A glycine set in a β-strand is the most distinctive feature of this site: it has no side chain, so a binder can come close to the strand's backbone there. The target is the DUF7662 domain-containing protein from a Chloroflexota bacterium, and the binder is a 91-residue minibinder. All structures and binding changes reported here are computed by a model that scores predicted interfaces; none is measured.

Target sequence: MPKYEPLREFLSGLPKGQKQVTLGFRRLEELLGDPLPPSALEYEQWWRGGRVKRGRIDANWQDQVQQRAWEEAGWTIDELDLLLKAVTFRRK

Starting binder sequence: MSKKEILRRIQEKLERADEDNILKVVMEFLFFIVDYENDFPEPVRRSIRRLRRFYRDIVKNGKADDRRALRKLKKSGKKTIRAILEWLEKQ

This is the structural model for those sequences.
Amino acid sequence: MPKYEPLREFLSGLPKGQKQVTLGFRRLEELLGDPLPPSALEYEQWWRGGRVKRGRIDANWQDQVQQRAWEEAGWTIDELDLLLKAVTFRRK
Amino acid sequence: MSKKEILRRIQEKLERADEDNILKVVMEFLFFIVDYENDFPEPVRRSIRRLRRFYRDIVKNGKADDRRALRKLKKSGKKTIRAILEWLEKQ
């Protein structure tokens, strides 16, 4: 099973009237059955896409498999809170 | 300790909080409640999201000693936890 398929399934299964859902990172890891990678805890671009060039770090998080999981379920990132370790998805 | 008992203890902390510790208490609340947030109806979920955003804005914008912002945060926290406990009592 692809790592982020459980997230796609969870979001796809939410009632049609529900327009937002918030998952703490702990609950997200339980849903996935795996830890989030360190980059997810550090870089907003891991979630929203984009490139990070900072010091010796040169990373590009465009079109990642995790991003496709919620986009294909019909959801996008509404709020990301790396301080409080939570993400809110919004139904497109 | 049950989810309700933890929340009532947090509510007591919120009631007694002053400008020196309100951020710590709200942080404790938000870290705890996020694991249950999806179980609540949309008005309650919306209140939690607003509180989380408010807390984050205070911390990120260096407003930790802005008394008016802290008083508003305390009011928002008390309103949110009251709504959660009222809903839980009905279940």

The glycine is G24 of the target. Around it lie T22 on the same strand, the arginines R26 and R27, the loop leucines L83 and L84, and an acidic stretch containing D78, E79 and D81. The starting binder covers this surface with two helices. On helix 2, V34 sits against G24, D35 pairs with R26, E37 and N38 hydrogen-bond to T22 and Q18, and L30 and F31 cover L84. On helix 3, R53 and R56 face the acids, R49 hydrogen-bonds to Q20, and Y55 and V59 lie against the leucines.

## Mutant 1: V59→R

V59→R / the target: no effect predicted. The starting design remains the running best. On helix 3, V59 rests against the target's L83, and R59 does the same. The long aliphatic part of arginine probably replaces valine's greasy contact, which would explain the even result.

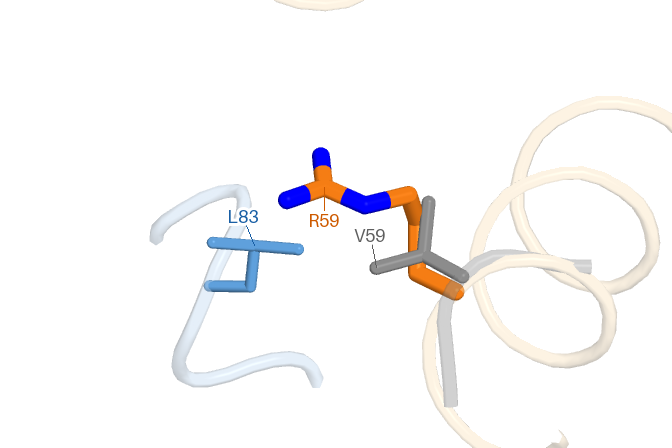
Close-up of V59→R, with the old side chain in gray, the new one in orange and the target's L83 in blue. In every panel, a dashed line is a polar contact in that particular model; only those that persist from model to model count as bonds in the text.

## Mutant 2: V34→A

The V34→A mutant, in short: it is predicted to bind the target worse. The running best keeps V34. This helix 2 residue sits against the target's G24, whereas A34 only grazes it. R52 and R56 of the binder also lose their contact with the target's D81. The smaller side chain likely leaves the glycine less well covered in this design.

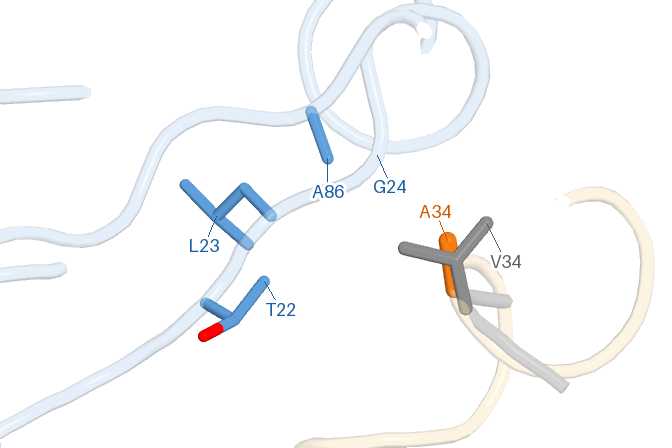
Close-up of V34→A beside the target's T22, L23, G24 and A86.

## Mutant 3: M27→K, N38→A, V59→R

As a result of M27→K, N38→A and V59→R together, predicted affinity increases, and all three mutations enter the running best. K27 and R59 make only light contact with the target's leucines. A38 gives up N38's hydrogen bond to Q18 and its contact with V21, and E37 loses its hydrogen bond to T22. In exchange, the binder's D39 forms a salt bridge with the target's R27, D35 hydrogen-bonds to the backbone of R27, and F31 reaches K85. The new charge pairing may account for part of the gain. V59→R alone is neutral in the starting design, but the trial does not show which mutation matters here.

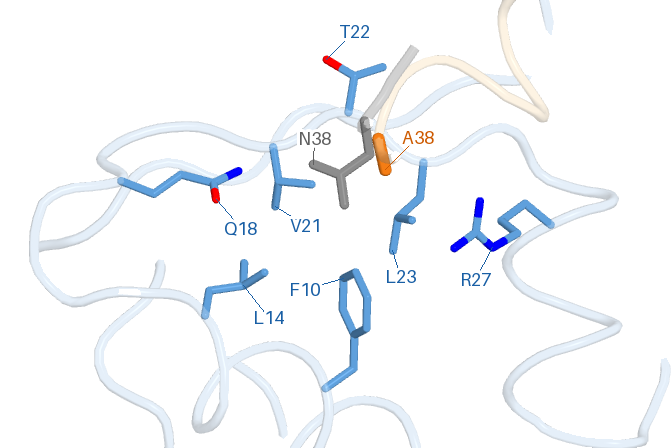
Close-up of N38→A, with the target's F10, L14, Q18, V21, T22, L23 and R27 drawn.

## Mutant 4: D35→N

The outcome of D35→N for engagement of the target is a predicted improvement, and N35 joins the running best. D35 lies against the target's R26 and R27, with hydrogen bonds to R27 through both its backbone and its side chain. N35 loses the bond from its own backbone, but its side chain now bonds to the backbones of both R26 and R27, and it touches G24. The neighboring V34 gains a backbone-to-backbone hydrogen bond with G24 and a contact with A86, while R45 loses most of its contact with Q18. A neutral amide probably suits this exposed backbone better than a charged acid, even next to two arginines. As a single mutation, this one can take the credit.

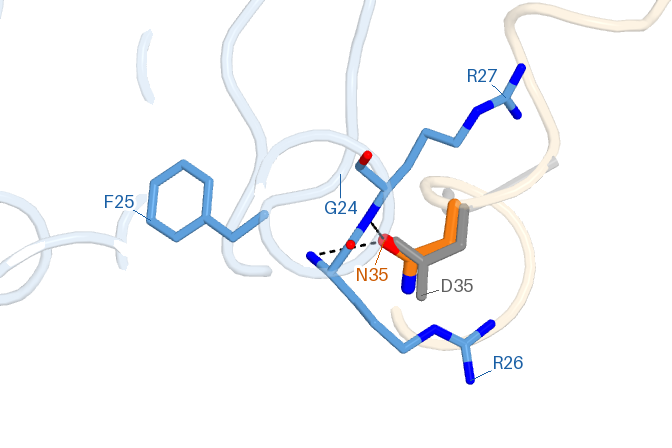
Close-up of D35→N beside the target's G24, F25, R26 and R27.

## Mutant 5: V34→L, R45→K, R59→A

V34→L, R45→K and R59→A / the target: strongly unfavorable, by prediction. The running best stays as it is. In that design V34 bonds to G24 through its backbone and lies against G24 and A86, R45 just brushes Q18, and R59 pairs with D81 while covering L83. With the three mutations, the model cannot settle on a placement for the binder, so no new contacts can be read. Leucine is bulkier than valine and may crowd the strand at G24, but the three effects cannot be separated.

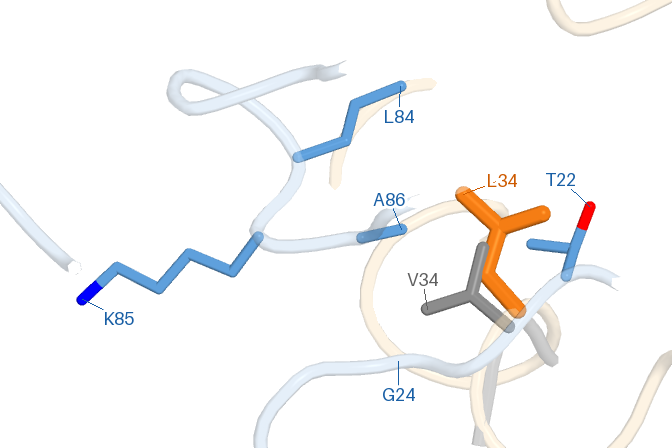
Close-up of V34→L, with the target's T22, G24, L84, K85 and A86 drawn.

## Mutant 6: E37→W, R53→L

The E37→W, R53→L mutant, in short: it is predicted to bind the target far worse. It is not carried forward. In the running best, E37 on helix 2 touches the target's T22, and R53 on helix 3 forms salt bridges with D78 and E79. The mutant has no reliable predicted placement. Leucine cannot pair with the two acids, which is a likely part of the loss, though the large tryptophan at 37 may contribute as well.

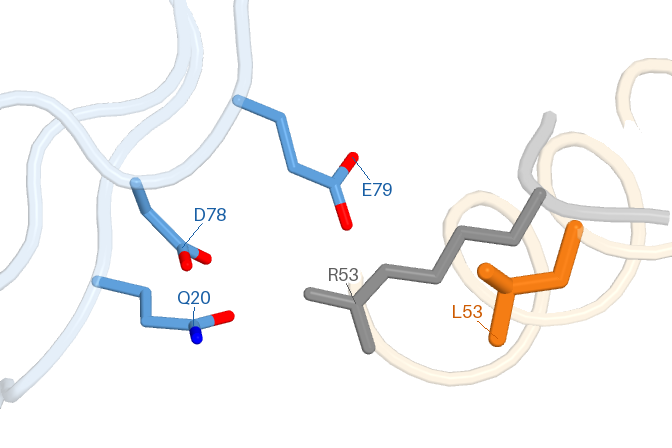
Close-up of R53→L, laid onto the earlier design's pose, beside the target's Q20, D78 and E79.

## Mutant 7: K27→R, R59→L

As a result of K27→R and R59→L, predicted affinity decreases, and the running best is unchanged. K27 lies against the target's L83, while R27 only skims L84. R59 pairs with D81 and covers L83, while L59 holds no lasting contact with the target. Position 27 keeps its positive charge, so the lost charge at 59 is the more obvious suspect, but the two mutations are not tested apart.

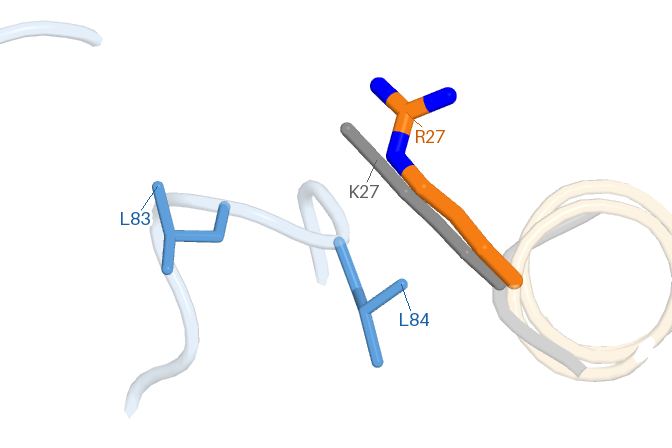
Close-up of K27→R beside the target's L83 and L84.

## Mutant 8: V34→T, E37→D, R45→Y

The outcome of V34→T, E37→D and R45→Y for engagement of the target is a large predicted loss. The running best stands. There, V34 meets G24 and A86, E37 touches T22, and R45 has only a slight contact with Q18. The model finds no dependable position for the mutant. Threonine is close to valine in size but polar, which may suit the small, nonpolar surroundings of G24 and A86 less well. The contacts do not show which of the three does the damage.

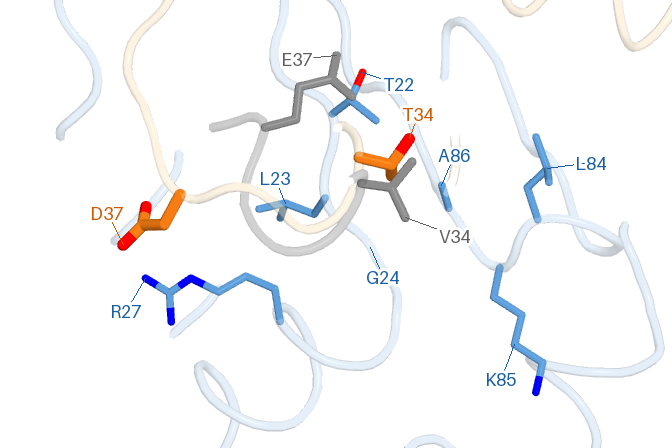
Close-up of V34→T and E37→D, with the target's T22, L23, G24, R27, L84, K85 and A86 drawn.

## Mutant 9: N35→F, D39→A

N35→F and D39→A / the target: strongly unfavorable, by prediction. Neither mutation is kept. The running best relies on the N35 side chain to hydrogen-bond to the backbones of R26 and R27, and on D39 for a salt bridge with R27. Phenylalanine and alanine can make neither interaction, which probably explains much of the loss. The binder's placement becomes uncertain, and the two contributions stay entangled.

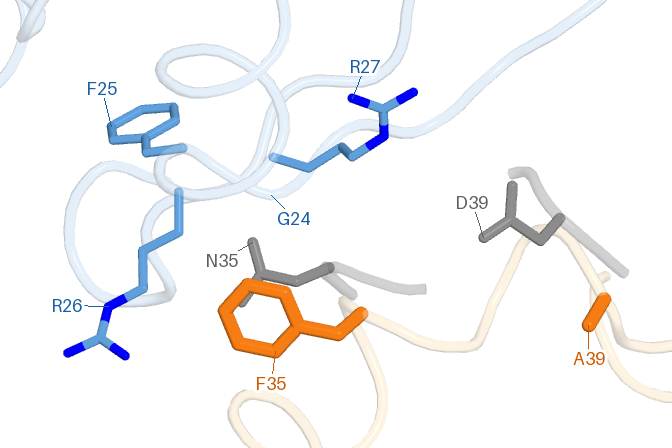
Close-up of N35→F and D39→A beside the target's G24, F25, R26 and R27.

## Mutant 10: R45→H, R49→N, R59→N

The R45→H, R49→N, R59→N mutant, in short: it is predicted to bind the target far worse. The running best remains in place. All three residues are on helix 3: R45 brushes Q18, R49 hydrogen-bonds to Q20, and R59 pairs with D81 and covers L83. No trustworthy pose emerges for the mutant. Asparagine is shorter than arginine and uncharged, so both the reach to Q20 and the pairing with D81 are likely to suffer.

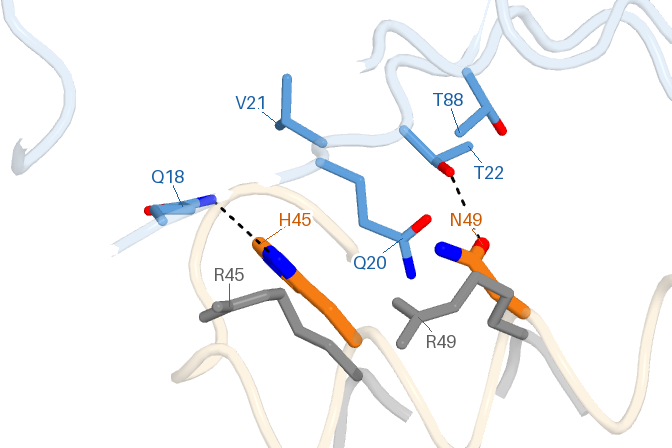
Close-up of R49→N and R45→H, with the target's Q18, Q20, V21, T22 and T88 drawn.

## Mutant 11: R53→K

As a result of R53→K, predicted affinity holds, and the running best keeps R53. The arginine forms salt bridges with the target's D78 and E79 and lies against E79. The lysine makes only a light contact with E79. Since lysine keeps the positive charge, a looser attraction to the acids may be enough here.

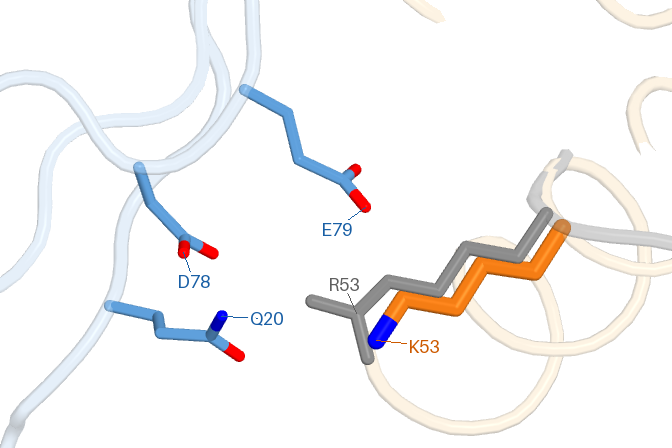
Close-up of R53→K beside the target's Q20, D78 and E79.

## Mutant 12: N35→Y, D39→V

The outcome of N35→Y and D39→V for engagement of the target is a large predicted loss. The running best is unchanged. N35 and D39 are again the residues that hold R26 and R27, by hydrogen bonds and a salt bridge respectively. The mutant has no clear predicted placement. Tyrosine can still hydrogen-bond, so its size may be the problem at 35, while valine at 39 has no charge to offer R27. The pair does not reveal which change weighs more.

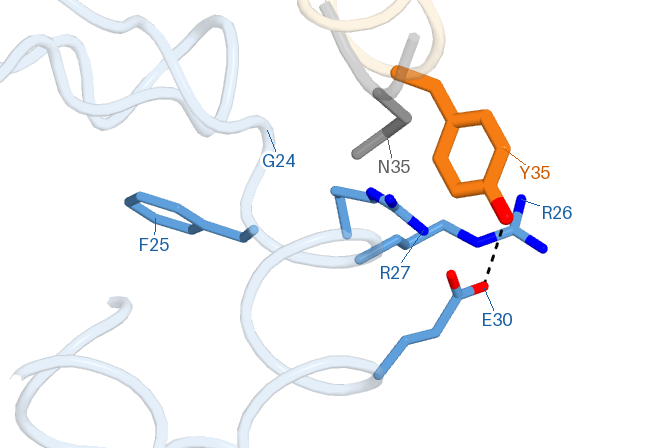
Close-up of N35→Y, with the target's G24, F25, R26, R27 and E30 drawn.

## Mutant 13: D39→L, R56→Q, R59→S

D39→L, R56→Q and R59→S / the target: strongly unfavorable, by prediction. None of the three is carried forward. Each replaces a charged residue that forms a salt bridge in the running best: D39 with R27, R56 with E79, and R59 with D81. The replacements are all neutral, so losing three charge pairs at once is the likely cause. The model cannot place this mutant with confidence, and the share of each position is unknown.

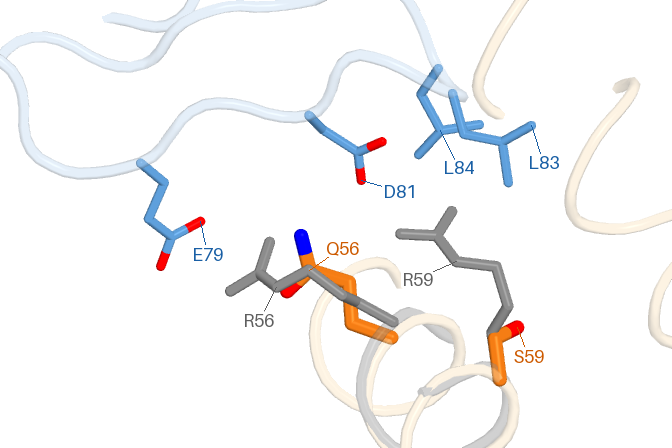
Close-up of R56→Q and R59→S, laid onto the earlier design's pose, beside the target's E79, D81, L83 and L84.

## Mutant 14: Y36→F, R45→P, R52→Q

The Y36→F, R45→P, R52→Q mutant, in short: it is predicted to bind the target far worse. The running best stays. Y36 has no lasting contact with the target and R45 has very little, but R52 hydrogen-bonds to T22 and lies against T22 and L84. The mutant's pose is unresolved. Proline is poorly tolerated within helices, so P45 may disturb helix 3 itself, though the loss of R52 could matter as much.

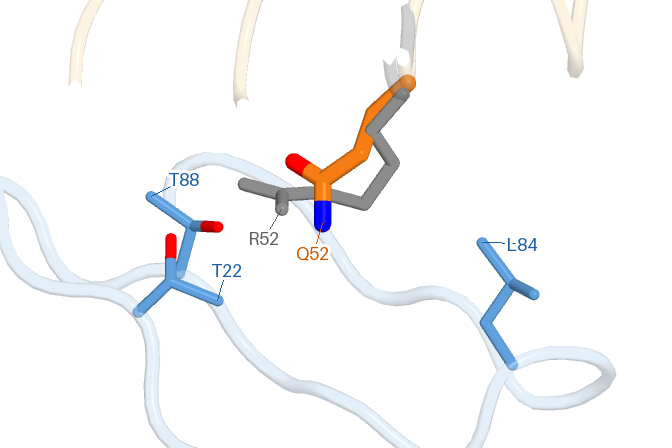
Close-up of R52→Q, laid onto the earlier design's pose, with the target's T22, L84 and T88 drawn.

## Mutant 15: F31→Q, V34→A

As a result of F31→Q and V34→A, predicted affinity increases, and both mutations enter the running best. F31 covers the target's L84 and K85. Q31 still covers L84, and its side chain adds a hydrogen bond to the backbone of L83. A34 gives up V34's side-chain contacts with G24 and A86 but keeps the backbone-to-backbone hydrogen bond with G24. R56 also gains contact with D81. The polar glutamine probably helps by bonding to the loop. V34→A alone is unfavorable in the starting design, but the surroundings differ here, so the credit cannot be divided.

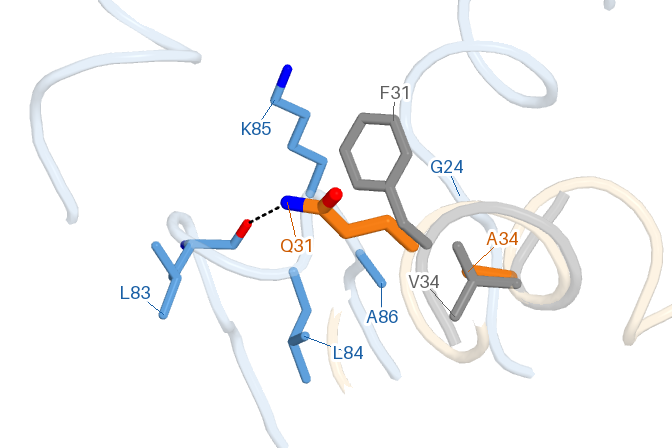
Close-up of V34→A and F31→Q beside the target's G24, L83, L84, K85 and A86.

## Mutant 16: R49→K

The outcome of R49→K for engagement of the target is no predicted change. The running best keeps R49. Both arginine and lysine hydrogen-bond to the target's Q20 from helix 3. Either long, positively charged side chain seems able to do this job.

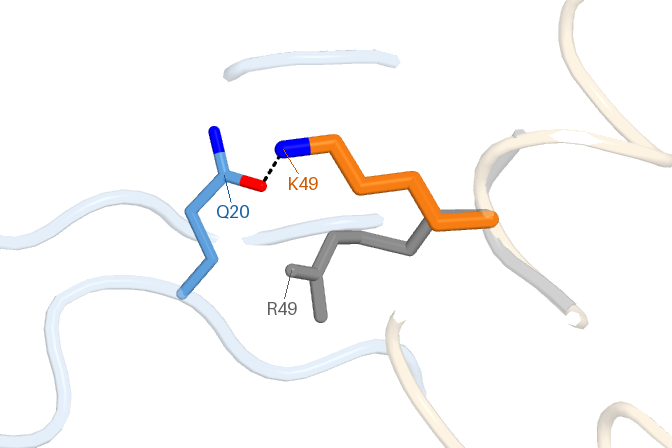
Close-up of R49→K beside the target's Q20.

## Mutant 17: N35→H, Y55→I, R59→H

N35→H, Y55→I and R59→H / the target: strongly unfavorable, by prediction. The running best is retained. H35 lies against R26 and R27 and bonds to R27 through its backbone, but the side-chain hydrogen bonds of N35 are gone. I55 and H59 lose the contacts that Y55 makes with L84 and R59 makes with D81 and L83. Q31 also loses its bond to L83. New contacts from R49 to Q20 and from R52 to D81 do not compensate. The lost polar bonds are a likely cause, but the three mutations cannot be ranked.

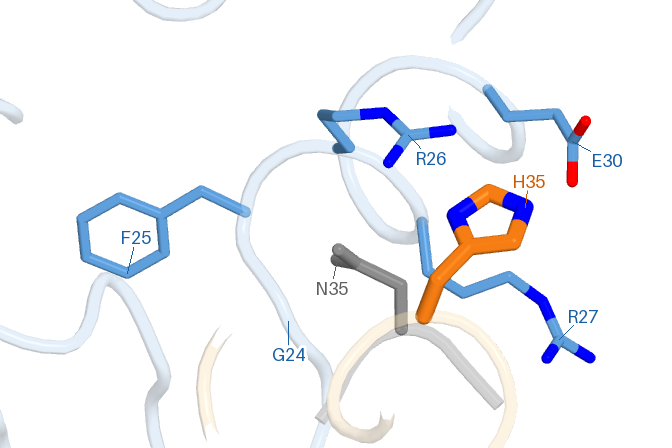
Close-up of N35→H, with the target's G24, F25, R26, R27 and E30 drawn.

## Mutant 18: I6→T, V26→G, Y55→H

The I6→T, V26→G, Y55→H mutant, in short: it is predicted to bind the target about the same. The running best does not change. Positions 6 and 26 have no lasting contact with the target before or after. H55 still covers L84 as Y55 does, perhaps because histidine also offers an aromatic ring. Elsewhere, E37 gains a hydrogen bond to T22, while R56 loses its salt bridge with D81, so gains and losses may offset each other.

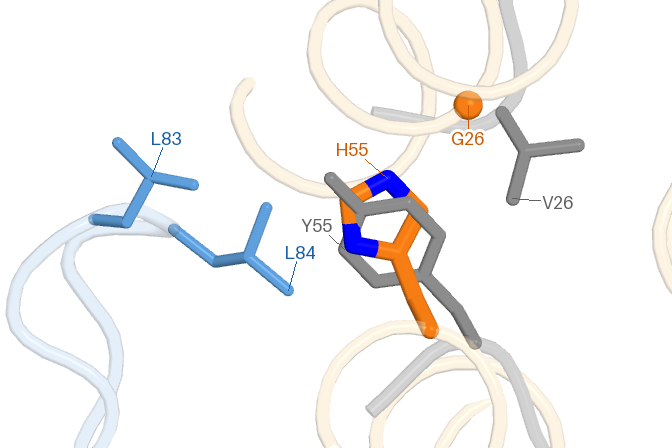
Close-up of Y55→H and V26→G beside the target's L83 and L84.

## Mutant 19: N35→W

As a result of N35→W, predicted affinity decreases sharply, and the running best keeps N35. W35 covers R26, R27 and E30 and bonds to R27 through its backbone, but it loses the side-chain hydrogen bonds to R26 and R27. Nearby, Q31 lets go of L83 and L84, and K27 loses L83. The bulky ring probably displaces its neighbors. This mutation is tested alone, so the loss belongs to position 35.

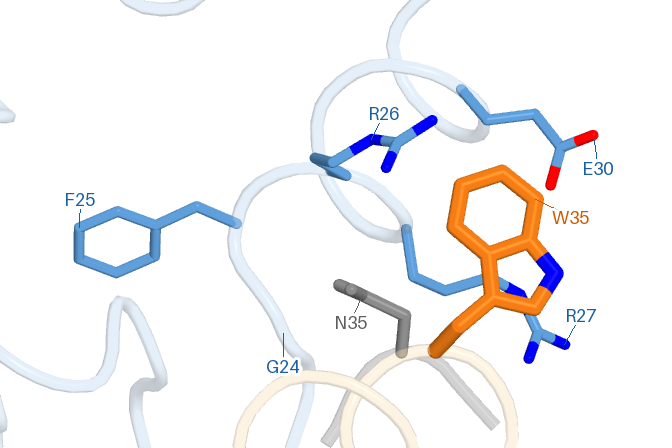
Close-up of N35→W, with the target's G24, F25, R26, R27 and E30 drawn.

## Final design

The overall best is the design from mutant 15. It carries M27→K, F31→Q, V34→A, D35→N, N38→A and V59→R, and is predicted to bind far better than the starting design.

Final binder sequence: MSKKEILRRIQEKLERADEDNILKVVKEFLQFIANYEADFPEPVRRSIRRLRRFYRDIRKNGKADDRRALRKLKKSGKKTIRAILEWLEKQ

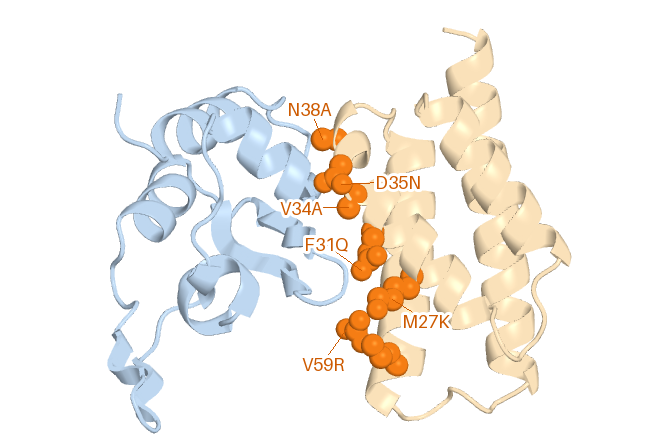
The whole final complex, with the target in pale blue, the binder in pale orange and the side chains that differ from the start as orange spheres.

## What this target wants from a binder

The predictions favor a close approach to the strand around G24. Position 34 bonds to the glycine through its backbone, so a small side chain is enough in the final design. Alanine is unfavorable on its own in the starting design, however, and leucine and threonine appear only in losing combinations.

Position 35 gives the clearest lesson. It favors asparagine, whose side chain bonds to the backbones of R26 and R27. Aspartate is weaker, and tryptophan alone is strongly unfavorable. Phenylalanine, tyrosine and histidine also lose, though always with other mutations. Position 39 appears to need a negative charge for R27; its neutral replacements all fail, but never alone.

Facing D78, E79 and D81, helix 3 favors positive charge. Lysine serves as well as arginine at 53, and also at 49, where the partner is Q20. Neutral replacements at 53, 56 and 59 occur only in losing combinations, so their individual costs are uncertain. At 59, valine and arginine are equivalent in the starting design.

The loop leucines, L83 and L84, favor a mix of greasy cover and hydrogen bonding. L30 and Y55 supply cover, histidine is tolerated at 55, and Q31 adds a bond to the loop backbone. What to avoid is bulk at 35, and probably the loss of charge opposite the target's acids and R27.